# Side-chain swaps in a nanobody against a scallop TatD-like exonuclease

The target was the 3'-5' ssDNA/RNA exonuclease TatD-like from Pecten maximus: MRTQVQGDTRIVVSVGLHPHQVGEGQHLLPFLRCLDNSACGAFGEVGIDLTTNCTCRPRCRDPVACRRGQTEGQEVVLTTVLQRAVVKASLPLVLHCRDGGSGQAAASALKCIRQVPGATELVMHWHCFTGSVEQVQEWERYLPNLYLGVTALSLRTEASRRALREHDSGRLLLESDAPYLVPSGAGEGPNTPWLLGHVLRELAGLRGENPGQLAVVLNTNARRVYSLP

The starting binder was a 122-residue nanobody (VHH): QVQLQESGGGLVQAGGSLRLSCAASGSGIRIRFAGWYRQAPGKEREFVATITGSDSTYYADSVKGRFTISRDNAKNTVYLQMNSLKPEDTAVYYCAVLVSYRGDPRYFDRYWGQGTQVTVSS

Structure prediction before any mutation:
């Protein structure tokens, strides 16, 4: 669970419950209270992660049943967060989806989003995107405000490299270890070097684009999604 | 720039009604999400009602059945009809909206109103 950090007016506070933590029920009530905090600037990270083992110890007796229960738990939390996000309609949702390439996490997350009235209209940030063109196309049928978060991992996975090669740059976000921090200036300001980092250069190379020009677009996207100056 | 104009607050006796309005002005805008929130003295701001671009509505349990959120897309205005008002409804009411531009959902901004006082006397 993440807590708010008070500081510079450019710091965006997000509140989430990582899918791995869902089985630890003692976190749910404090998490729900954080979601209601008026200082919250984003919802997430939340979502579906099918790449982790169950929490049974010392050994899992029924891996199939445990996987199903884990998935159902993550879906309940995601649905709860979606319901809260709709009542704070201006805030972006940061989605975690991992399944080792099967597409099941993305399908499950989309199912949850479609089941909550109005949630498809939320601003969606697909965190650390490693999906396929086909998964993006399916999501875009229902999610007009979908943004793909690009990390180094996104650029090492063949399916996501294929998707990112030609995806609309106006729907991409560049991600770093320090989430949601924004450069002090717009465009070419003093923070242009951070936008020309390794991930930016590799993404621009993949797309056949000028890194500086791409950075301007990505910075504009981030400012709009997270309501930053 | 989008500007929000809230109106319709005031003093009303318990059991009475008020209608709040929140009008968004700006070139080429469309309201995608809108909501009403309230803050009583000494309390945190709380959710009251939300309406989406597809007209799905959500209400806090404390107002369900008494309040109705609606909108007029031609006027870019969101309304909160408040019936059967109680002293507990006394608060500053804030409108918040997410708007899109030129019919393109990728170009959007968020705005909060300045607040309007609602006072319900016993």
């Amino acid at each position: 669970m993440r807590t708010q950090v008070q500081g510079d007016t450019r710091i965006v506070v997000s509140v989430g419950l990582h899918p791995h933590q869902v089985g630890e029920g003692q976190h749910l009530l404090p998490f729900l209270r954080c979601l209601d905090n008026s200082a919250c600037g984003a919802f997430g990270e939340v979502g579906i992660d099918l790449t982790t083992n169950c929490t049974c110890r010392p050994r899992c007796r029924d891996p199939v049943a445990c996987r199903r229960g884990q998935t159902e738990g993550q879906e309940v939390v995601l649905t709860t967060v979606l319901q809260r996000a709709v009542v704070k309609a201006s805030l972006p949702l940061v989605l975690h989806c991992r399944d080792g390439g099967s597409g099941q996490a993305a399908a499950s997350a989309l199912k949850c989003i479609r089941q909550v009235p109005g949630a498809t209209e939320l601003v969606m940030h697909w965190h650390c995107f490693t999906g396929s063109v086909e998964q993006v196309q399916e999501w875009e049928r229902y999610l007009p405000n979908l943004y793909l978060g690009v990390t180094a991992l996104s650029l090492r996975t063949e399916a996501s490299r294929r998707a990112l090669r030609e995806h609309d740059s106006g729907r991409l976000l560049l991600e770093s270890d320090a989430p949601y921090l924004v450069p002090s200036g717009a465009g070419e300001g003093p923070n242009t070097p951070w936008l020309l980092g390794h991930v930016l250069r590799e993404l621009a190379g993949l797309r056949g684009e000028n890194p500086g020009q791409l950075a301007v677009v990505l910075n504009t996207n981030a400012r709009r999604v997270y309501s930053l100056p | 720039q989008v500007q929000l104009q809230e109106s319709g607050g005031g003093l009303v006796q318990a059991g009475g009604s008020l209608r709040l309005s929140c009008a968004a002005s700006g070139s080429g805008i469309r309201i995608r999400f809108a909501g009403w929130y309230r803050q009583a003295p000494g309390k945190e701001r709380e959710f009251v009602a939300t309406i989406t671009g597809s007209d799905s509505t959500y209400y806090a349990d404390s107002v369900k059945g008494r309040f109705t959120i609606s909108r007029d897309n031609a006027k870019n205005t969101v309304y909160l009809q408040m019936n059967s008002l109680k002293p507990e409804d006394t608060a500053v009411y804030y409108c918040a909206v997410l708007v899109s531009y030129r019919g393109d959902p990728r170009y959007f901004d968020r705005y909060w109103g300045q607040g309007t006082q609602v006072t319900v006397s016993s």

The site had three main parts. The nanobody's framework and CDR2 covered a hydrophobic patch at target Val86, Val87 and Pro117. CDR1 and CDR2 met the acidic target Glu121, while CDR3 reached the basic target Arg171 and Arg224. Numbering is sequential along each chain and follows no antibody scheme.

All structures and binding effects were computed with a model rather than measured. Each design was made from, and compared with, the best one so far, called the reference.

## Leucine 98 to serine

Leu98 in CDR3 grazed target Ala89 and Ser90. Its swap to serine underperformed in silico and was dropped. The model could not place this design reliably, so contacts offered no explanation, though leucine may have supported the loop.

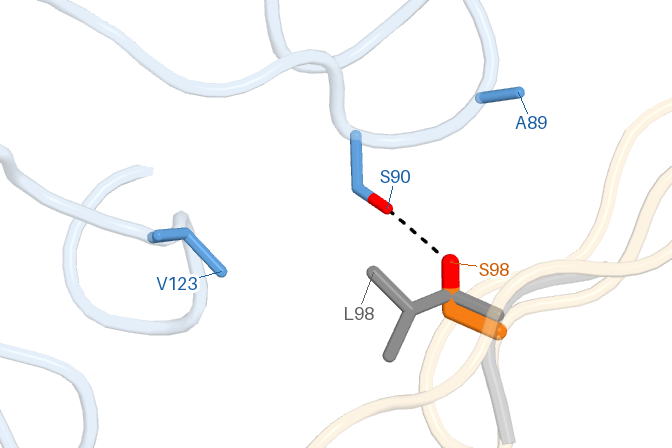
Leucine 98 to serine, with the old side chain gray, the new one orange, and target Ala89, Ser90 and Val123 blue. The close-ups each come from a single predicted structure, whose polar contacts are dashed; only those that persist from model to model count as bonds in the text.

## Serine 56 to threonine

Ser56 in CDR2 rested against target Pro117. Threonine came out ahead in the prediction and entered the reference. The partner stayed the same, but the extra methyl group may have suited proline's nonpolar ring.

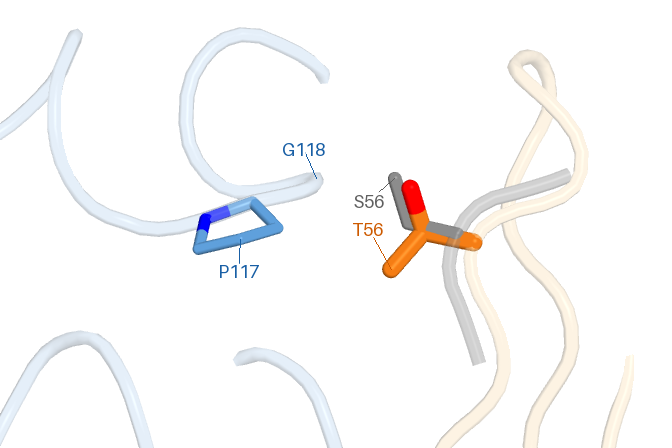
Serine 56 to threonine, beside target Pro117 and Gly118.

## Phenylalanine 33 to isoleucine, tyrosine 101 to proline

Phe33 in CDR1 contacted target Ser90, Glu121 and Leu122, whereas Tyr101 in CDR3 had no consistent partner. The pair scored above the reference and was kept.

Ile33 touched only target Glu121, and Pro101 still lacked a partner. Binder Leu98 gained contact with target Ser90 and binder Pro105 a backbone hydrogen bond to target Asn145, while binder Ser54 lost its bonds to Glu121. The loops apparently resettled, but neither swap could be credited alone.

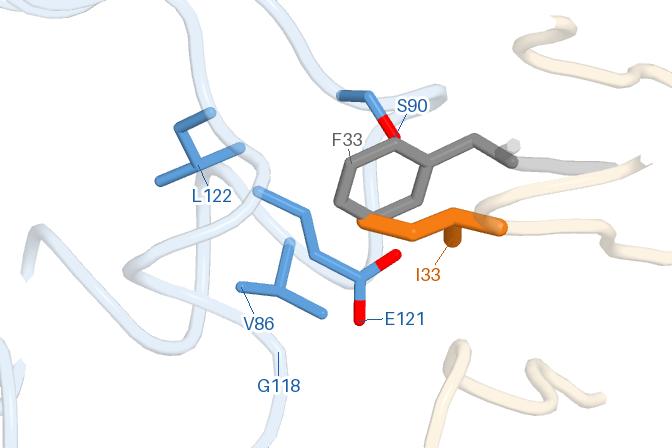
Phenylalanine 33 to isoleucine, near target Ser90, Glu121 and Leu122.

## Isoleucine 33 to leucine

Ile33 lay against target Glu121. Its isomer was inferior by the score, so isoleucine stayed. Leu33 also reached target Ser90, but contacts vanished elsewhere, including binder Thr50 with target Val87. Branching close to the backbone may have seated the nanobody better.

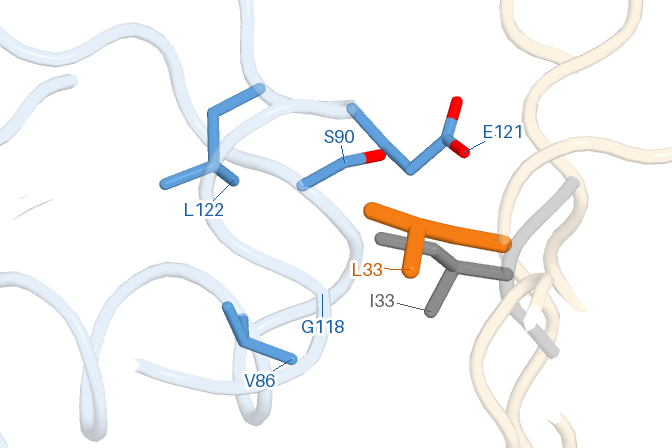
Isoleucine 33 to leucine, near target Ser90, Gly118 and Glu121.

## Isoleucine 33 to lysine, glycine 53 to isoleucine, leucine 98 to proline, arginine 106 to leucine

Binder Ile33 and Gly53 contacted target Glu121, Leu98 met target Ser90, and the Arg106 backbone hydrogen-bonded to target Arg171. This design scored far below the reference and was discarded. No reliable binding geometry emerged. Proline may have distorted the base of CDR3, although any of the four swaps could have contributed.

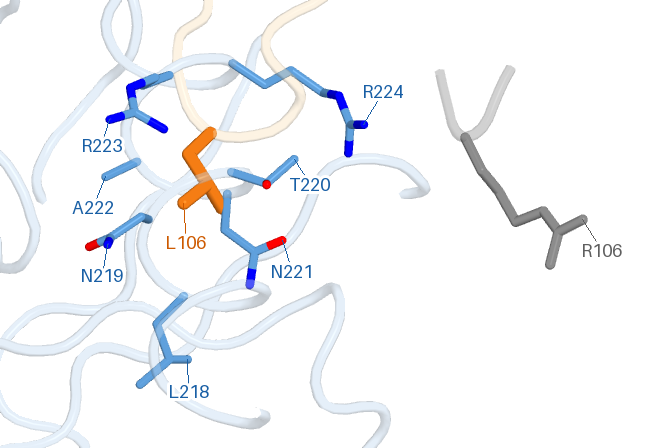
Arginine 106 to leucine, overlaid on the reference pose, with target Leu218 through Arg224.

## Arginine 106 to proline

Arg106 in CDR3 held target Arg171 through a backbone hydrogen bond. Proline was predicted to be neutral, and the reference stood. The bond survived while other contacts were traded, suggesting that the backbone mattered more here than the side chain.

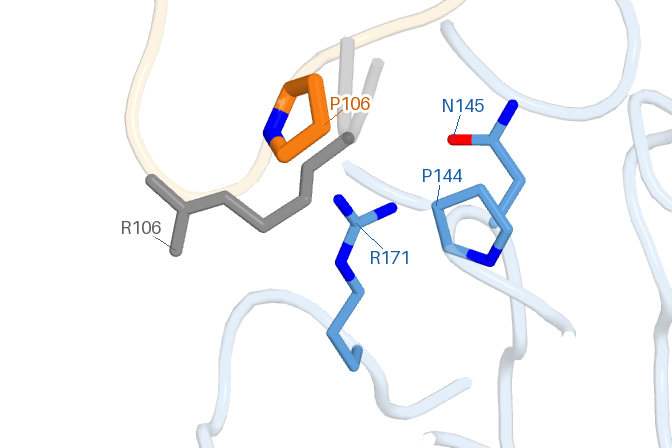
Arginine 106 to proline, with target Pro144, Asn145 and Arg171.

## Arginine 32 to tyrosine, threonine 50 to lysine, tyrosine 58 to leucine, tyrosine 107 to leucine

Arg32 in CDR1 formed a salt bridge with target Glu121, and Tyr107 in CDR3 brushed target Asn145 and Arg171. In CDR2, Thr50 touched target Val87, while Tyr58 covered target Gln83, Val86 and Val87 and hydrogen-bonded to the target Pro117 backbone.

The combination was predicted to be strongly deleterious and was dropped. Its placement was uncertain. Putting a charge beside the hydrophobic patch and removing Tyr58's ring and hydroxyl were plausible causes, neither tested alone.

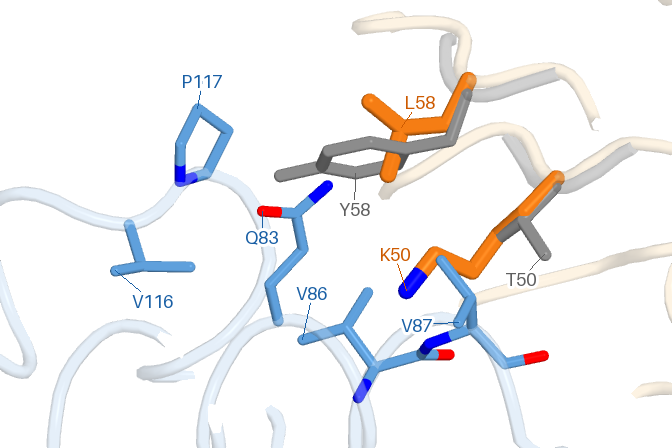
Tyrosine 58 to leucine and threonine 50 to lysine, overlaid on the reference pose, with target Gln83, Val86, Val87 and Pro117.

## Arginine 32 to glycine

Besides its salt bridge, Arg32 lay against target Glu121 and hydrogen-bonded to that residue's backbone. Glycine outperformed it in silico and was carried forward. Gly32 hardly reached Glu121, but the backbone of binder Ile33 gained a hydrogen bond to it. A more flexible CDR1 may have made up for the lost salt bridge.

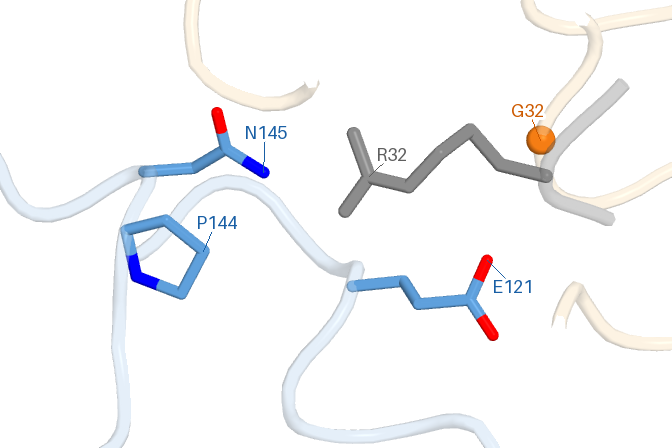
Arginine 32 to glycine, with target Glu121, Pro144 and Asn145.

## Threonine 52 to isoleucine, leucine 98 to isoleucine

Thr52 in CDR2 sat against target Gly118, and Leu98 against target Ser90. The design came out far behind in the prediction and was set aside. Without a trustworthy pose, crowding at Gly118 or a distorted CDR3 remained guesses.

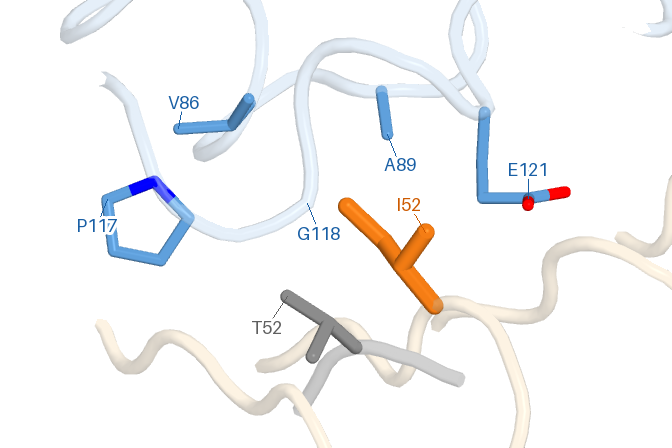
Threonine 52 to isoleucine, near target Pro117, Gly118 and Glu121.

## Serine 54 to tyrosine

Ser54 in CDR2 made only glancing contact with target Glu121. Tyrosine scored below the reference and was not kept. Its contact was just as marginal, leaving the decline unexplained.

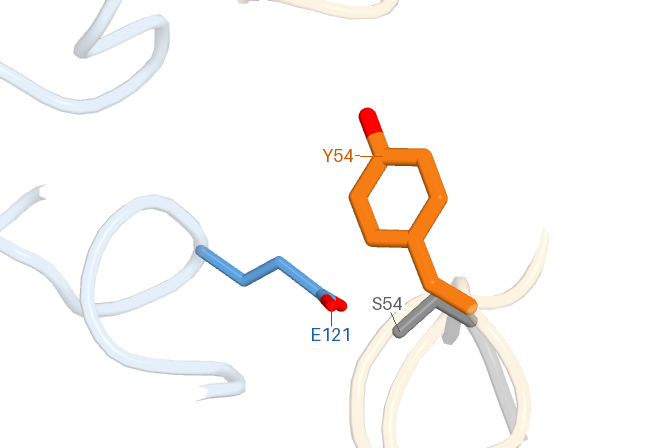
Serine 54 to tyrosine, beside target Glu121.

## Phenylalanine 108 to arginine

Phe108 in CDR3 leaned on target Asn145 at this stage. The arginine design was superior by the score and became the reference. Arg108 lay against target Glu121 and formed a salt bridge with it, while binder Thr50 and Pro105 regained contact with target Val87 and Pro144, respectively. Pairing opposite charges was the likely benefit.

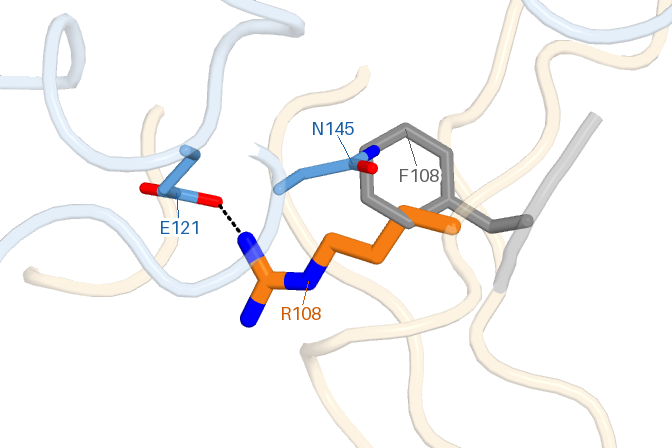
Phenylalanine 108 to arginine, with target Glu121 and Asn145.

## Threonine 52 to valine

Thr52 still touched target Gly118. Valine, which replaces the hydroxyl with a methyl, was predicted to be deleterious, and the reference held. Val52 kept the contact, but binder Ile33 and Gly53 lost backbone hydrogen bonds to target Glu121. In this background, the hydroxyl may have helped align the loops.

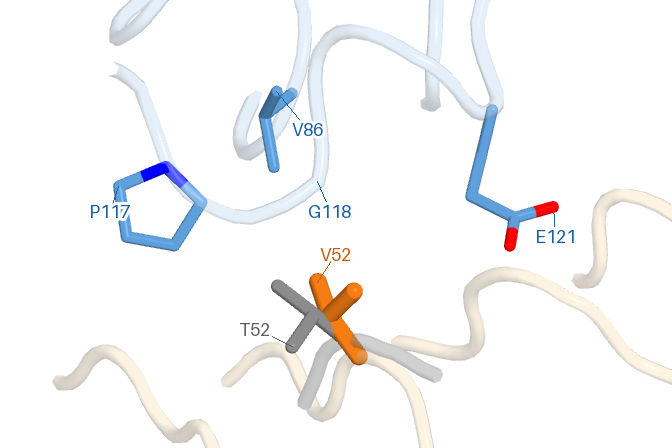
Threonine 52 to valine, near target Pro117, Gly118 and Glu121.

## Glycine 32 to arginine, threonine 52 to valine, aspartate 55 to glycine, aspartate 104 to glutamate

Gly32 skimmed target Glu121 and Thr52 met target Gly118. Neither Asp55 in CDR2 nor Asp104 in CDR3 had a lasting partner. Together the swaps outperformed the reference in silico, and all four were kept.

Arg32 contacted target Glu121, Val52 touched target Pro117 and Gly118, and Gly55 remained unengaged. Glu104, one methylene longer than aspartate, formed a salt bridge with target Arg224. That reach may have helped, but it was not isolated. Arg32 and Val52 had each lost a single-swap comparison, so either their effects depended on context or the other swaps outweighed them.

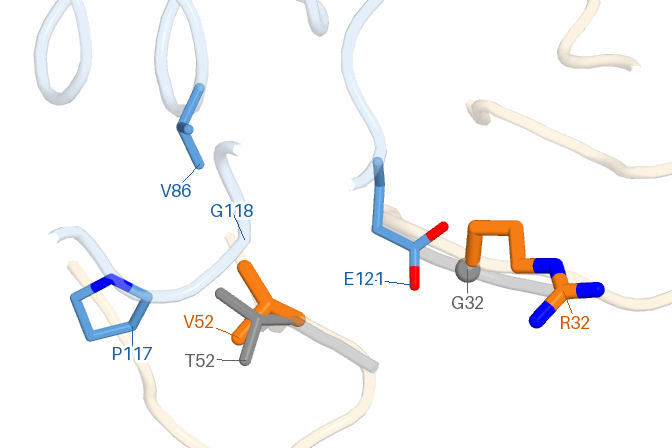
Threonine 52 to valine and glycine 32 to arginine, with target Pro117, Gly118 and Glu121.

## Tyrosine 58 to tryptophan

Tyr58 spanned target Gln83, Val86 and Val87 and hydrogen-bonded to the target Pro117 backbone. Tryptophan scored about level with it and was not adopted. Trp58 touched all four residues without that bond, so its broader ring perhaps compensated for the missing hydroxyl.

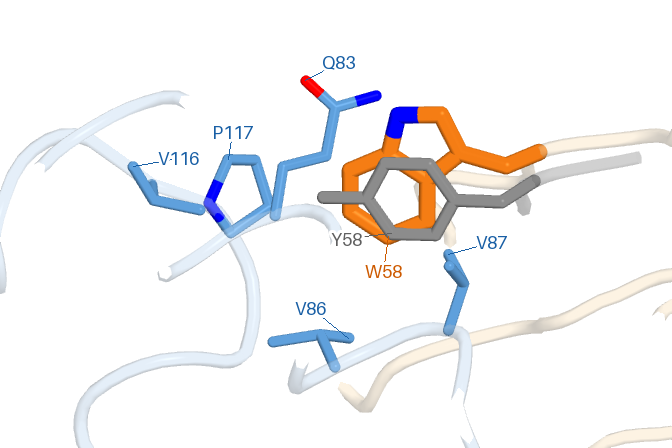
Tyrosine 58 to tryptophan, with target Gln83, Val86, Val87 and Pro117.

## Arginine 108 to glutamine

Arg108 paired with target Glu121 and contacted target Asn145. Glutamine came out behind in the prediction, so arginine remained. Gln108 still touched Asn145 but offered Glu121 a hydrogen bond in place of the salt bridge, and binder Glu104 lost its bridge to target Arg224. This supported a role for positive charge at position 108.

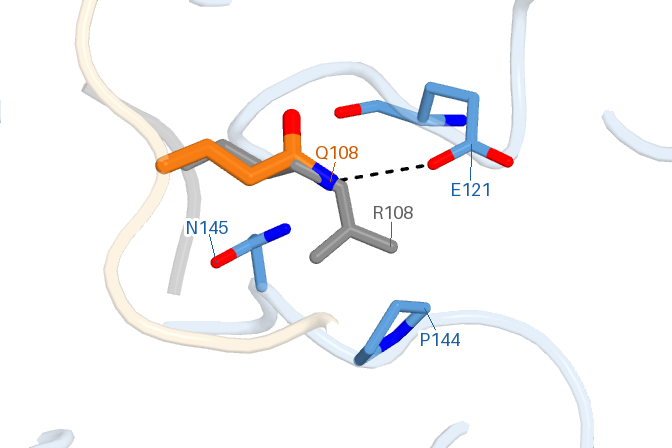
Arginine 108 to glutamine, with target Glu121, Pro144 and Asn145.

## The resulting nanobody and the target's preferences

The best design overall came from the four swaps that included aspartate 104 to glutamate: QVQLQESGGGLVQAGGSLRLSCAASGSGIRIRIAGWYRQAPGKEREFVATIVGSGTTYYADSVKGRFTISRDNAKNTVYLQMNSLKPEDTAVYYCAVLVSPRGEPRYRDRYWGQGTQVTVSS

It differed from the start by Ile33, Val52, Gly55, Thr56, Pro101, Glu104 and Arg108. It scored far above the starting nanobody, and its interface was predicted with confidence.

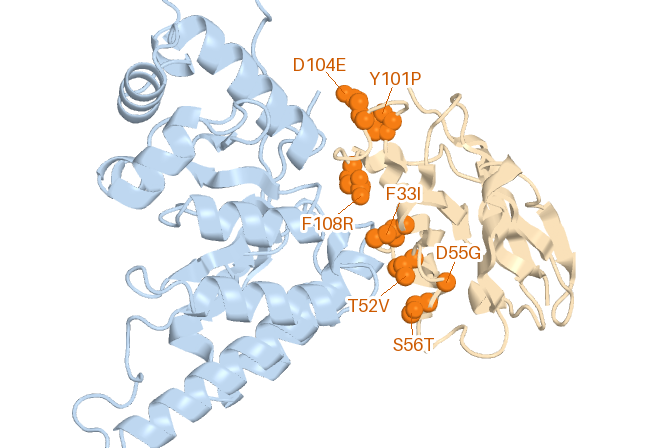
The whole final complex, with the target pale blue, the binder pale orange, and side chains that differ from the start as orange spheres.

Over the target's Val86, Val87 and Pro117 patch, the predictions favored an aromatic ring at binder position 58, either tyrosine or tryptophan, with compact threonines at 50 and 56. Framework Tyr37 and Phe47 also held target Val87, though neither was varied.

Around target Glu121, they favored isoleucine over leucine at binder position 33 and a positively charged arginine at 108. In the best design, target Arg224 was met by the binder's acidic Glu104 and Asp109, while binder position 106 bonded through its backbone and tolerated proline.

The predictions argued against a bulky ring at binder position 54, a neutral side chain at 108, and every design that replaced binder Leu98. Position 52 called for caution, since valine was favored only alongside other swaps, as did lysine at 50 with leucine at 58, which appeared together in a strongly disfavored design.